Researcher: A serine on a strand of the target, held by hydrogen bonds from all three binding loops of a nanobody, marks this site. The target is the protein with UniProt accession Q08BA6, or possibly one domain of it.

Target sequence: ESEYEERRDAEARRVKSGIKQASIFTLEECARIEAKIDEVVAKADKGLYREHTVDRAPLRNKYFFGEGYTYGAQLEKRGPGQERLYSKGEVDDIPDWVHELVIDRLVTHGVIPEGFVNSAVINDYQPGGCIVSHVDPIHIFERPIVSVSFFSDSALCFGCKFLFKPIRVSEPVLHLPVRRGSVTVLSGYAADDITHCIRPQDIKERRAVIILRKTRADAPRLDS

Starting nanobody: EVQLVESGGGLVKPGGSLRLSCAASGFTFSEYAAAWFRQAPGKEREFVSAIWSGGSTTYADSVKGRFTISRDNAKNSLYLQMNSLRAEDTAVYYCAADHWVQYGSLPSEYDYWGQGTLVTVSS

Predicted starting complex, target first:
């Protein structure tokens, strides 16, 4: 009804207030970075990374660098706030090419300050892959959450509920395009106060994302 | 100094083709999103097409299948190939560019604009 539409439009505006996007990475830079992502995949397939660097799921693999954390089946207790950083040395360091080709470019363009990033995750999706609605753990990571898209275009959906058997996804409050070579910066309401997901229909071709974050100084860690 | 200069406009018959060019200078064009807009007399400026630094493109529904946006970063140039032209395509066409482009279709997303080139589609 009219009242429902007004609240939904208001929430969409609040979400938008926490989002910035920039076109930065050129065709040549994208191709070079994509080749490096393929090298990561190949190295992982040969078993050459530490155990907690690689997380495999149907149609989506994740590669954690610098810092990694427990979630899903790895948690002793389930639910928000239960995530913990792995002990130092449990994941591989951020590769030099991520600094050189991605992080430094973001610093040069004023997206993030020098020295901000200590966590980089590569998510690699096959067609039909998805990530369920979530909030990046507030007790683990500072804001902003910065990501750069590669291979193909997709969309980041805010405020969806996932139902299963079969997979059904509610209408998003905001359907945000995420384009190859473009940077997305989440802060405020968009990062903290609403869930985000990627729907299976929004991954039509192989897609990857590099997510760049800083862990909080007080982030809880597994016993060392 | 940042400049965008459009060229290639002119008079063409319905069903015809025309290719517009936009020459960019004074900035690293390859890192920018770029777009074409058009404005017919007495109407508001209308989105035509956009292209991002990574190659992604979007088109207004009214031009899909007929117009093709492209870029040549070595020449710092943006292009619009217009086929199957119609009388309603008559307008001044503008080139625009910016880094901070989210949807591509909003004129407010772009700080840099050309002066425009006139396309007239008439018998």
């Amino acid at each position: 009804e009219s009242e429902y539409e007004e609240r939904r439009d208001a929430e969409a505006r609040r979400v938008k207030s926490g989002i910035k996007q920039a076109s930065i990475f050129t065709l040549e830079e994208c191709a070079r970075i994509e080749a490096k992502i393929d090298e990561v995949v190949a190295k992982a397939d040969k078993g050459l990374y530490r155990e907690h660097t690689v997380d495999r799921a149907p149609l989506r693999n994740k590669y954690f660098f610098g810092e990694g954390y427990t979630y899903g089946a790895q948690l002793e207790k389930r639910g928000p706030g239960q995530e913990r950083l792995y002990s130092k040395g449990e994941v591989d360091d951020i590769p030099d090419w991520v600094h050189e080709l991605v992080i430094d470019r973001l610093v040069t363009h004023g997206v993030i300050p020098e020295g901000f990033v200590n966590s980089a995750v590569i998510n690699d999706y096959q067609p039909g892959g998805c990530i369920v609605s979530h909030v990046d753990p507030i007790h683990i990571f500072e804001r902003p959450i910065v990501s750069v898209s590669f291979f193909s275009d997709s969309a980041l959906c805010f405020g969806c509920k996932f139902l299963f058997k079969p997979i059904r996804v509610s209408e998003p409050v905001l359907h945000l395009p995420v384009r190859r070579g473009s940077v997305t910066v989440l802060s405020g309401y968009a990062a903290d106060d609403i869930t985000h997901c990627i729907r299976p229909q929004d991954i039509k071709e192989r897609r990857a994302v590099i997510i760049l974050r800083k862990t909080r100084a007080d982030a809880p860690r597994l016993d060392s | 100094e940042v400049q965008l200069v459009e060229s290639g406009g002119g008079l063409v018959k319905p069903g015809g083709s025309l290719r517009l060019s936009c020459a960019a200078s004074g900035f690293t064009f390859s890192e920018y999103a770029a777009a074409w807009f058009r404005q017919a007399p007495g109407k508001e400026r209308e989105f035509v097409s956009a292209i991002w630094s990574g190659g992604s493109t979007t088109y207004a529904d009214s031009v899909k299948g007929r117009f093709t946006i492209s870029r040549d970063n070595a020449k710092n140039s943006l292009y619009l190939q217009m086929n199957s032209l119609r009388a309603e395509d008559t307008a001044v066409y503008y080139c625009a560019a910016d880094h901070w482009v989210q949807y591509g279709s909003l004129p407010s997303e772009y700080d840099y604009w050309g002066q425009g080139t006139l396309v007239t589609v008439s018998s």

Modeller: All structures and binding effects here come from computation rather than measurement. Numbering is sequential along each chain, not an antibody scheme. That serine is target Ser23. Nearby, the binder's CDR2 loop lies against target Arg179, and CDR3 covers target Lys20 to Ala22.

Researcher: How does Q102D+S108E fare against the starting design, our first reference? Binder Gln102 hydrogen-bonds to target Gln21 and rests against it and Leu176, while binder Ser108 has no steady contact.

Modeller: It is predicted to fare far worse, with no reliable placement on the target. A shorter, charged aspartate may suit that partly nonpolar patch poorly, but this candidate alone cannot separate the two changes.

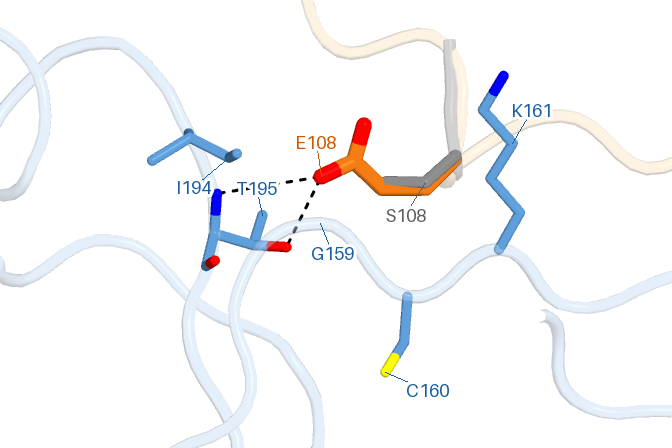
S108E is shown near target Cys160, Lys161 and Ile194, with the old binder laid onto the new pose, the old side chain gray, the new one orange and target residues blue. In every panel, a dashed line is a polar contact in that particular model; only those that persist from model to model count as bonds in the text.

Researcher: W100F+S108E also replaces binder Trp100, which lies across target Lys20, Gln21 and Ala22. Is it predicted to bind more poorly, as my colleague thinks?

Modeller: Yes, far more poorly in the prediction, and no convincing pose emerges. The smaller ring may cover too little of the strand, although both candidates so far share S108E.

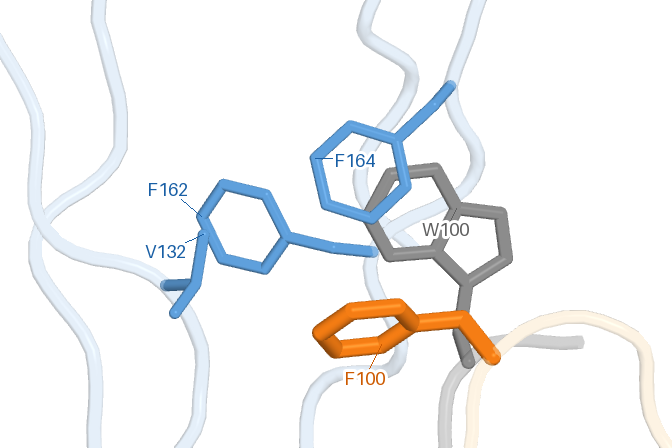
W100F is overlaid on the new pose, with target Val132, Phe162 and Phe164.

Researcher: Binder Thr58 only grazes target Arg179. Would ordering T58D be expected to give me a better binder?

Modeller: Yes, a better one is predicted, and it becomes the reference. Asp58 forms a salt bridge with Arg179, and that pairing of opposite charges plausibly explains the gain. At target Gln21, binder Val101 gains a backbone hydrogen bond while Gln102 loses its bond.

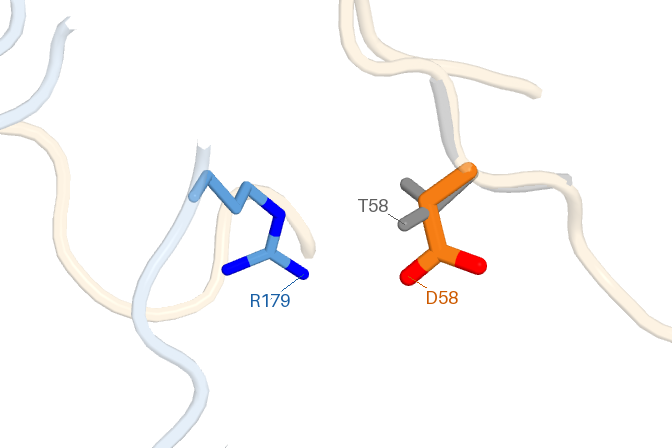
T58D is shown with target Arg179.

Researcher: D58T+S108E changes that bridging aspartate and the binder's noncontacting Ser108. Would it raise or lower predicted binding?

Modeller: Neither; predicted binding is about the same, so the reference stays. Thr58 only brushes Arg179, and Glu108 has no steady partner. This candidate is simply the start plus S108E, which points to Q102D and W100F as the causes of the earlier losses.

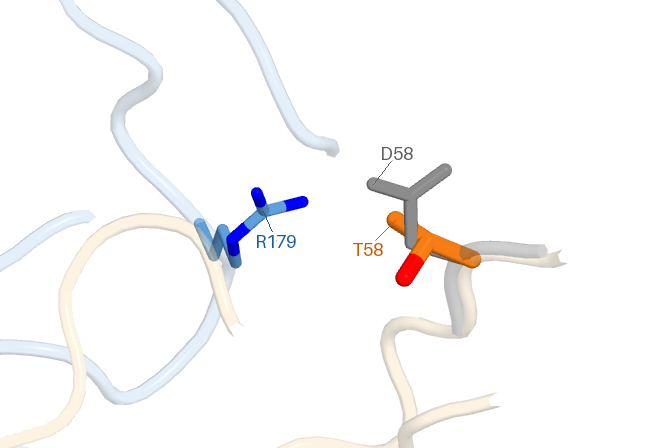
D58T is shown with target Arg179.

Researcher: How does D58T+Q102L+S108E fare? In the reference, binder Asp58 pairs with target Arg179, Gln102 rests on target Gln21 and Leu176, and Ser108 has no partner.

Modeller: It is modelled as far worse, without a dependable pose. Only Q102L separates it from the previous candidate. Leucine's branched shape or lack of a polar tip may fit badly beside Gln21.

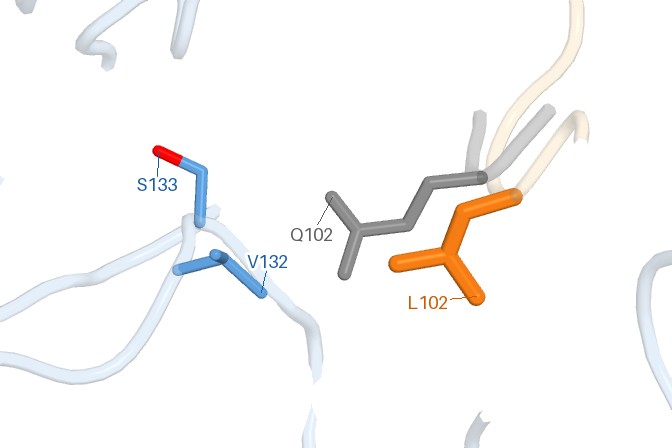
Q102L is overlaid on the new pose, with target Val132 and Ser133.

Researcher: My colleague thinks S108E alone, at that noncontacting binder serine, weakens the modelled binding. Is that true?

Modeller: No, predicted binding is slightly stronger, so the reference now carries T58D+S108E. Glu108 makes no steady contact either, and binder Gln102 slips off target Leu176. The contacts do not explain this small gain.

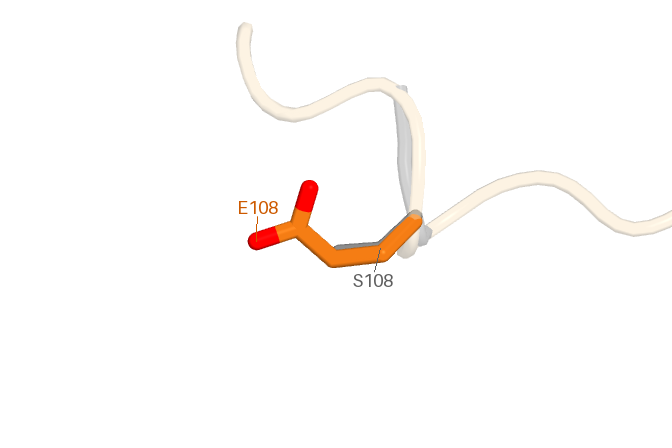
S108E is shown with no target residue close enough to draw.

Researcher: Would ordering S53M+S56N be predicted to give me a better binder? Binder Ser53 hydrogen-bonds to target Ser23 and the backbone of Ile24, Phe25 and Leu27. Binder Ser56 bonds to target Asp153 and Arg179.

Modeller: No, a far worse one is expected, with no trustworthy placement. Methionine probably crowds a close network suited to a small hydroxyl, and asparagine may misalign the other bonds. Either change could be responsible.

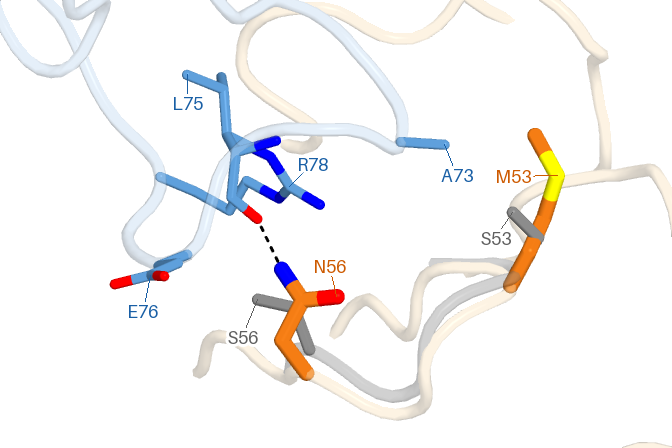
S53M+S56N is overlaid on the new pose, with target Ala73, Leu75, Glu76 and Arg78.

Researcher: Would D58T+Q102M be expected to raise or lower binding? Binder Asp58 bridges to target Arg179, and Gln102 now leans only on target Gln21.

Modeller: Lower it greatly, by the prediction, leaving the pose uncertain. The same sequence with glutamine, our earlier D58T+S108E candidate, holds its place, so methionine is the likely cause in this background.

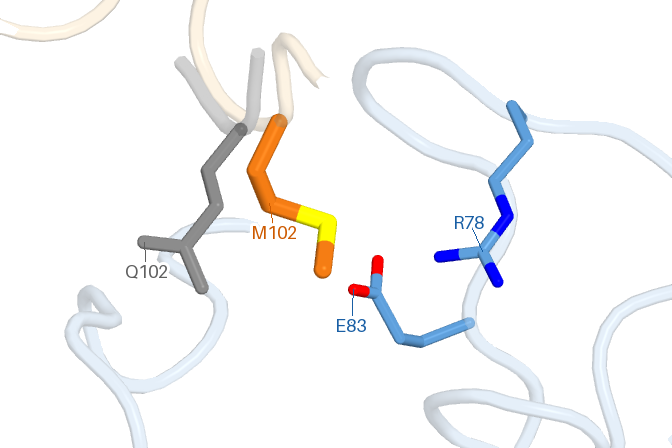
Q102M is overlaid on the new pose, with target Arg78 and Glu83.

Researcher: How does F27R+D58T compare? Binder Phe27, in CDR1, has no steady target contact, and Asp58 has its salt bridge.

Modeller: It is predicted to fare better and becomes the reference, keeping Glu108. The bridge goes, as does binder Ser56's bond to target Arg179. Binder Glu31 regains a backbone bond to target Ser23, though it nears the like-charged target Glu29, and Gln102 bonds to target Gln21 again. Only F27R distinguishes this from the D58T+S108E candidate, so it earns the credit. Arg27 has no steady contact, so its effect is presumably indirect.

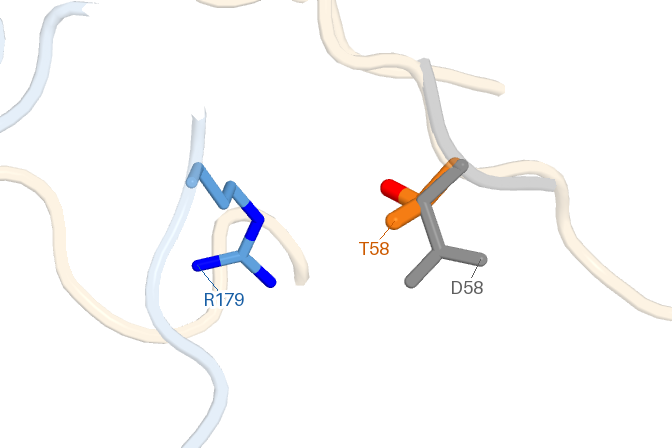
D58T is shown beside target Arg179.

Researcher: Is A50T+S53T+Q102M predicted to bind more poorly, as my colleague suspects? Binder Ala50, in CDR2, has no steady contact, Ser53 bonds to target Ser23, Phe25 and Leu27, and Gln102 meets target Gln21 and Leu176.

Modeller: Yes, though the predicted loss is slight. Thr53 keeps serine's bonds and adds packing against target Ser23 and Ile24. Met102 keeps the packing, reaches target Ile19 and makes a backbone bond to target Arg179, but lacks glutamine's bond to Gln21. Binder Glu31 also loses its salt bridge to target Arg105. Those polar losses may outweigh the added contacts.

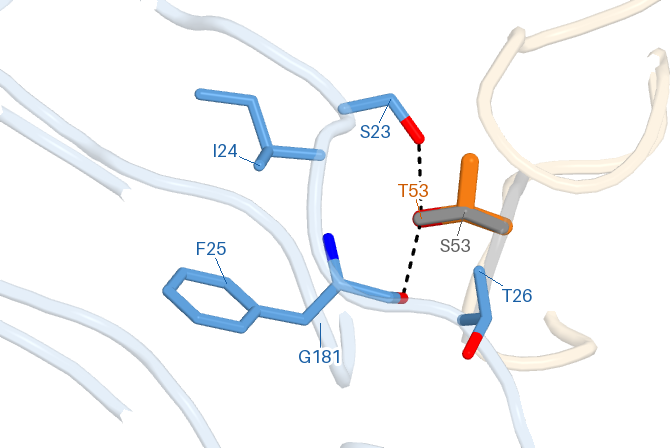
S53T is shown with target Ser23, Ile24, Phe25, Thr26 and Gly181.

Researcher: Would ordering R27F+V101T+Q102M improve on the reference? Binder Arg27 has no steady partner, Val101 skims target Gln21, and Gln102 bonds to Gln21 and touches target Leu176.

Modeller: No, it is computed to be far worse, with no settled pose. It restores the pairing of Phe27 and Met102 that fares badly in D58T+Q102M. V101T does not rescue it, and its own effect is unclear.

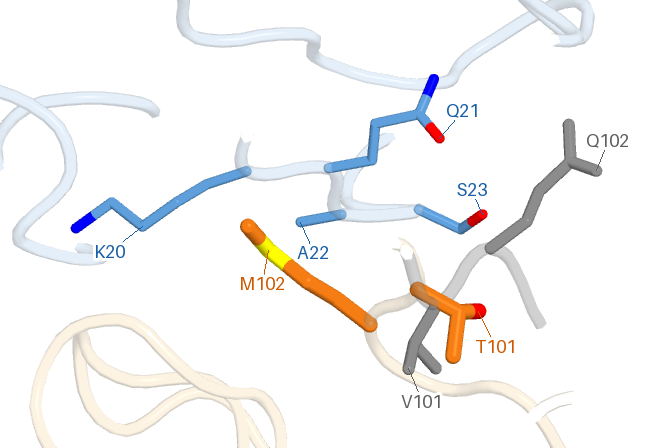
V101T+Q102M is overlaid on the new pose, with target Lys20, Gln21, Ala22 and Ser23.

Researcher: Would A50T+Q102M be expected to raise or lower binding? Again, binder Ala50 has no partner, and Gln102 sits against target Gln21 and Leu176.

Modeller: Probably lower it, though the prediction leaves doubt. Met102 touches only target Ile19, Thr50 has no steady contact, and binder Glu31 and His99 each lose a bond to target Ser23. A looser hold on the strand may be the cost.

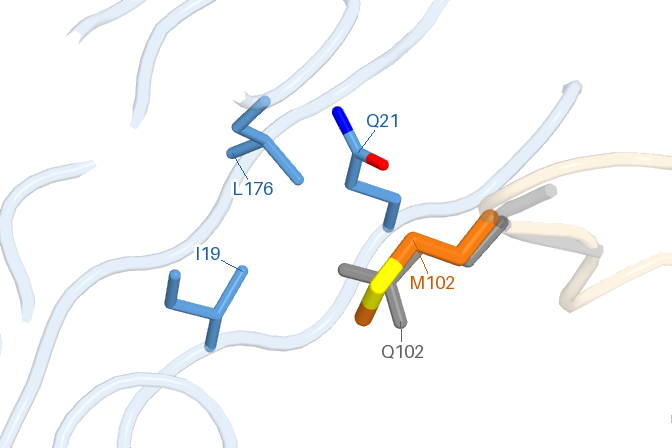
Q102M is shown with target Ile19, Gln21 and Leu176.

Researcher: How does A50V+Q102M+S105Y fare? It changes those same two binder residues and Ser105, a CDR3 residue without steady contact.

Modeller: It is predicted to fare worse. Met102 lies against target Ile19, Gln21 and Leu176, while Val50 and Tyr105 find no partner. Binder Trp100, Tyr103 and Thr58 gain contacts, but Ser56 stops resting on target Arg179. These shifts do not clearly explain the decline.

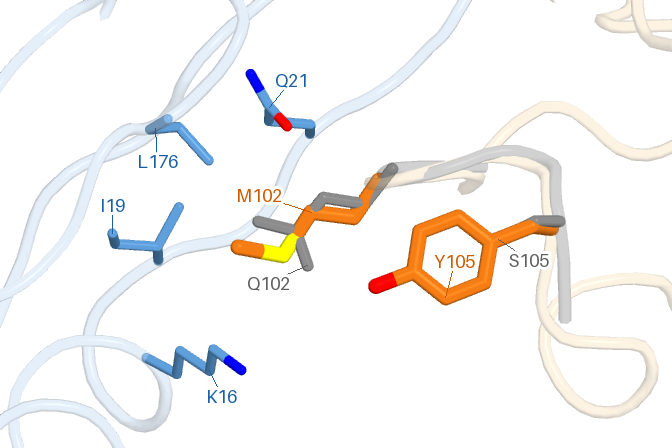
Q102M+S105Y is shown with target Lys16, Ile19, Gln21 and Leu176.

Researcher: A50T+Q102M+S105Y replaces the same three residues, of which only Gln102 meets the target. My colleague expects poorer binding. Do you agree?

Modeller: No, predicted binding is comparable, and the reference stays. Met102 has the same three neighbours, and binder Trp100 reaches target Val111. Comparison with the previous two candidates suggests that threonine suits position 50 better than valine here, and that Tyr105 may help. Neither steadily touches the target, so the reason is unclear.

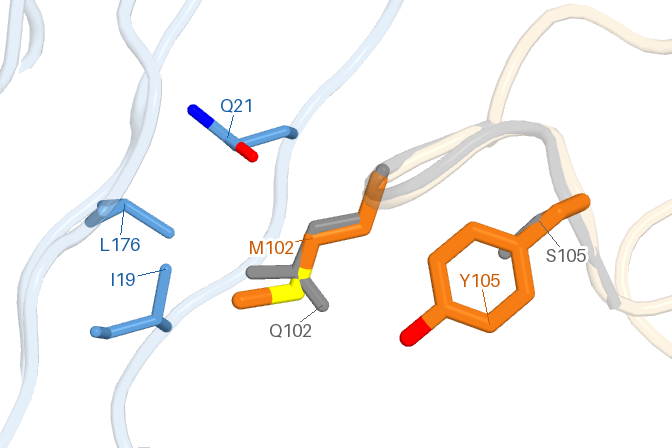
Q102M+S105Y is shown with target Ile19, Gln21 and Leu176.

Researcher: Which design comes out best overall?

Modeller: The start plus F27R+S108E, with position 58 back to threonine. It is predicted to bind far better than the start, through a confidently modelled interface.

Final sequence: EVQLVESGGGLVKPGGSLRLSCAASGRTFSEYAAAWFRQAPGKEREFVSAIWSGGSTTYADSVKGRFTISRDNAKNSLYLQMNSLRAEDTAVYYCAADHWVQYGSLPEEYDYWGQGTLVTVSS

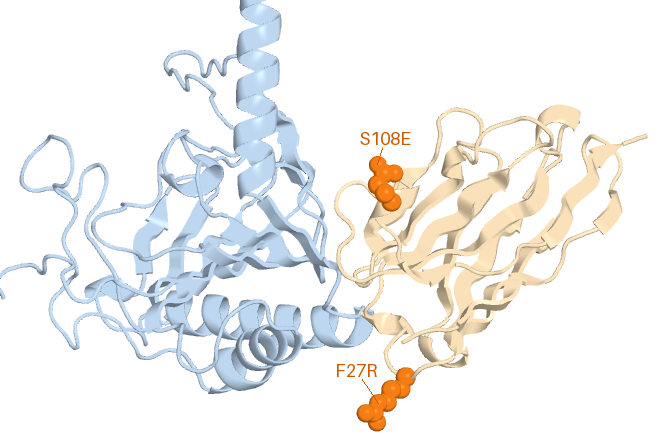
The whole final complex shows the target in pale blue and the binder in pale orange, with the F27R and S108E side chains as orange spheres.

Researcher: What does this target want from a binder?

Modeller: The predictions favor a hydrogen-bond network around target Ser23, supplied by binder Glu31, Ala33, Ser53 and His99, largely through their backbones. Position 53 suits a small hydroxyl side chain, and acidic Glu31 also engages target Arg105 and His109. Binder Trp52 and Ser56 rest against target Arg179, with the serine bonding to target Asp153. An acid at binder position 58 can help but is dispensable.

In CDR3, they favor a large aromatic Trp100 over target Lys20 to Ala22, and the neutral amide of Gln102 beside target Gln21 and Leu176. Binder Arg27 and Glu108 are favored for reasons the contacts do not reveal.

They argue against phenylalanine at 100, aspartate or leucine at 102, and S53M+S56N together. Methionine at 102 keeps a pose only in candidates carrying Arg27, and even those at best match the reference.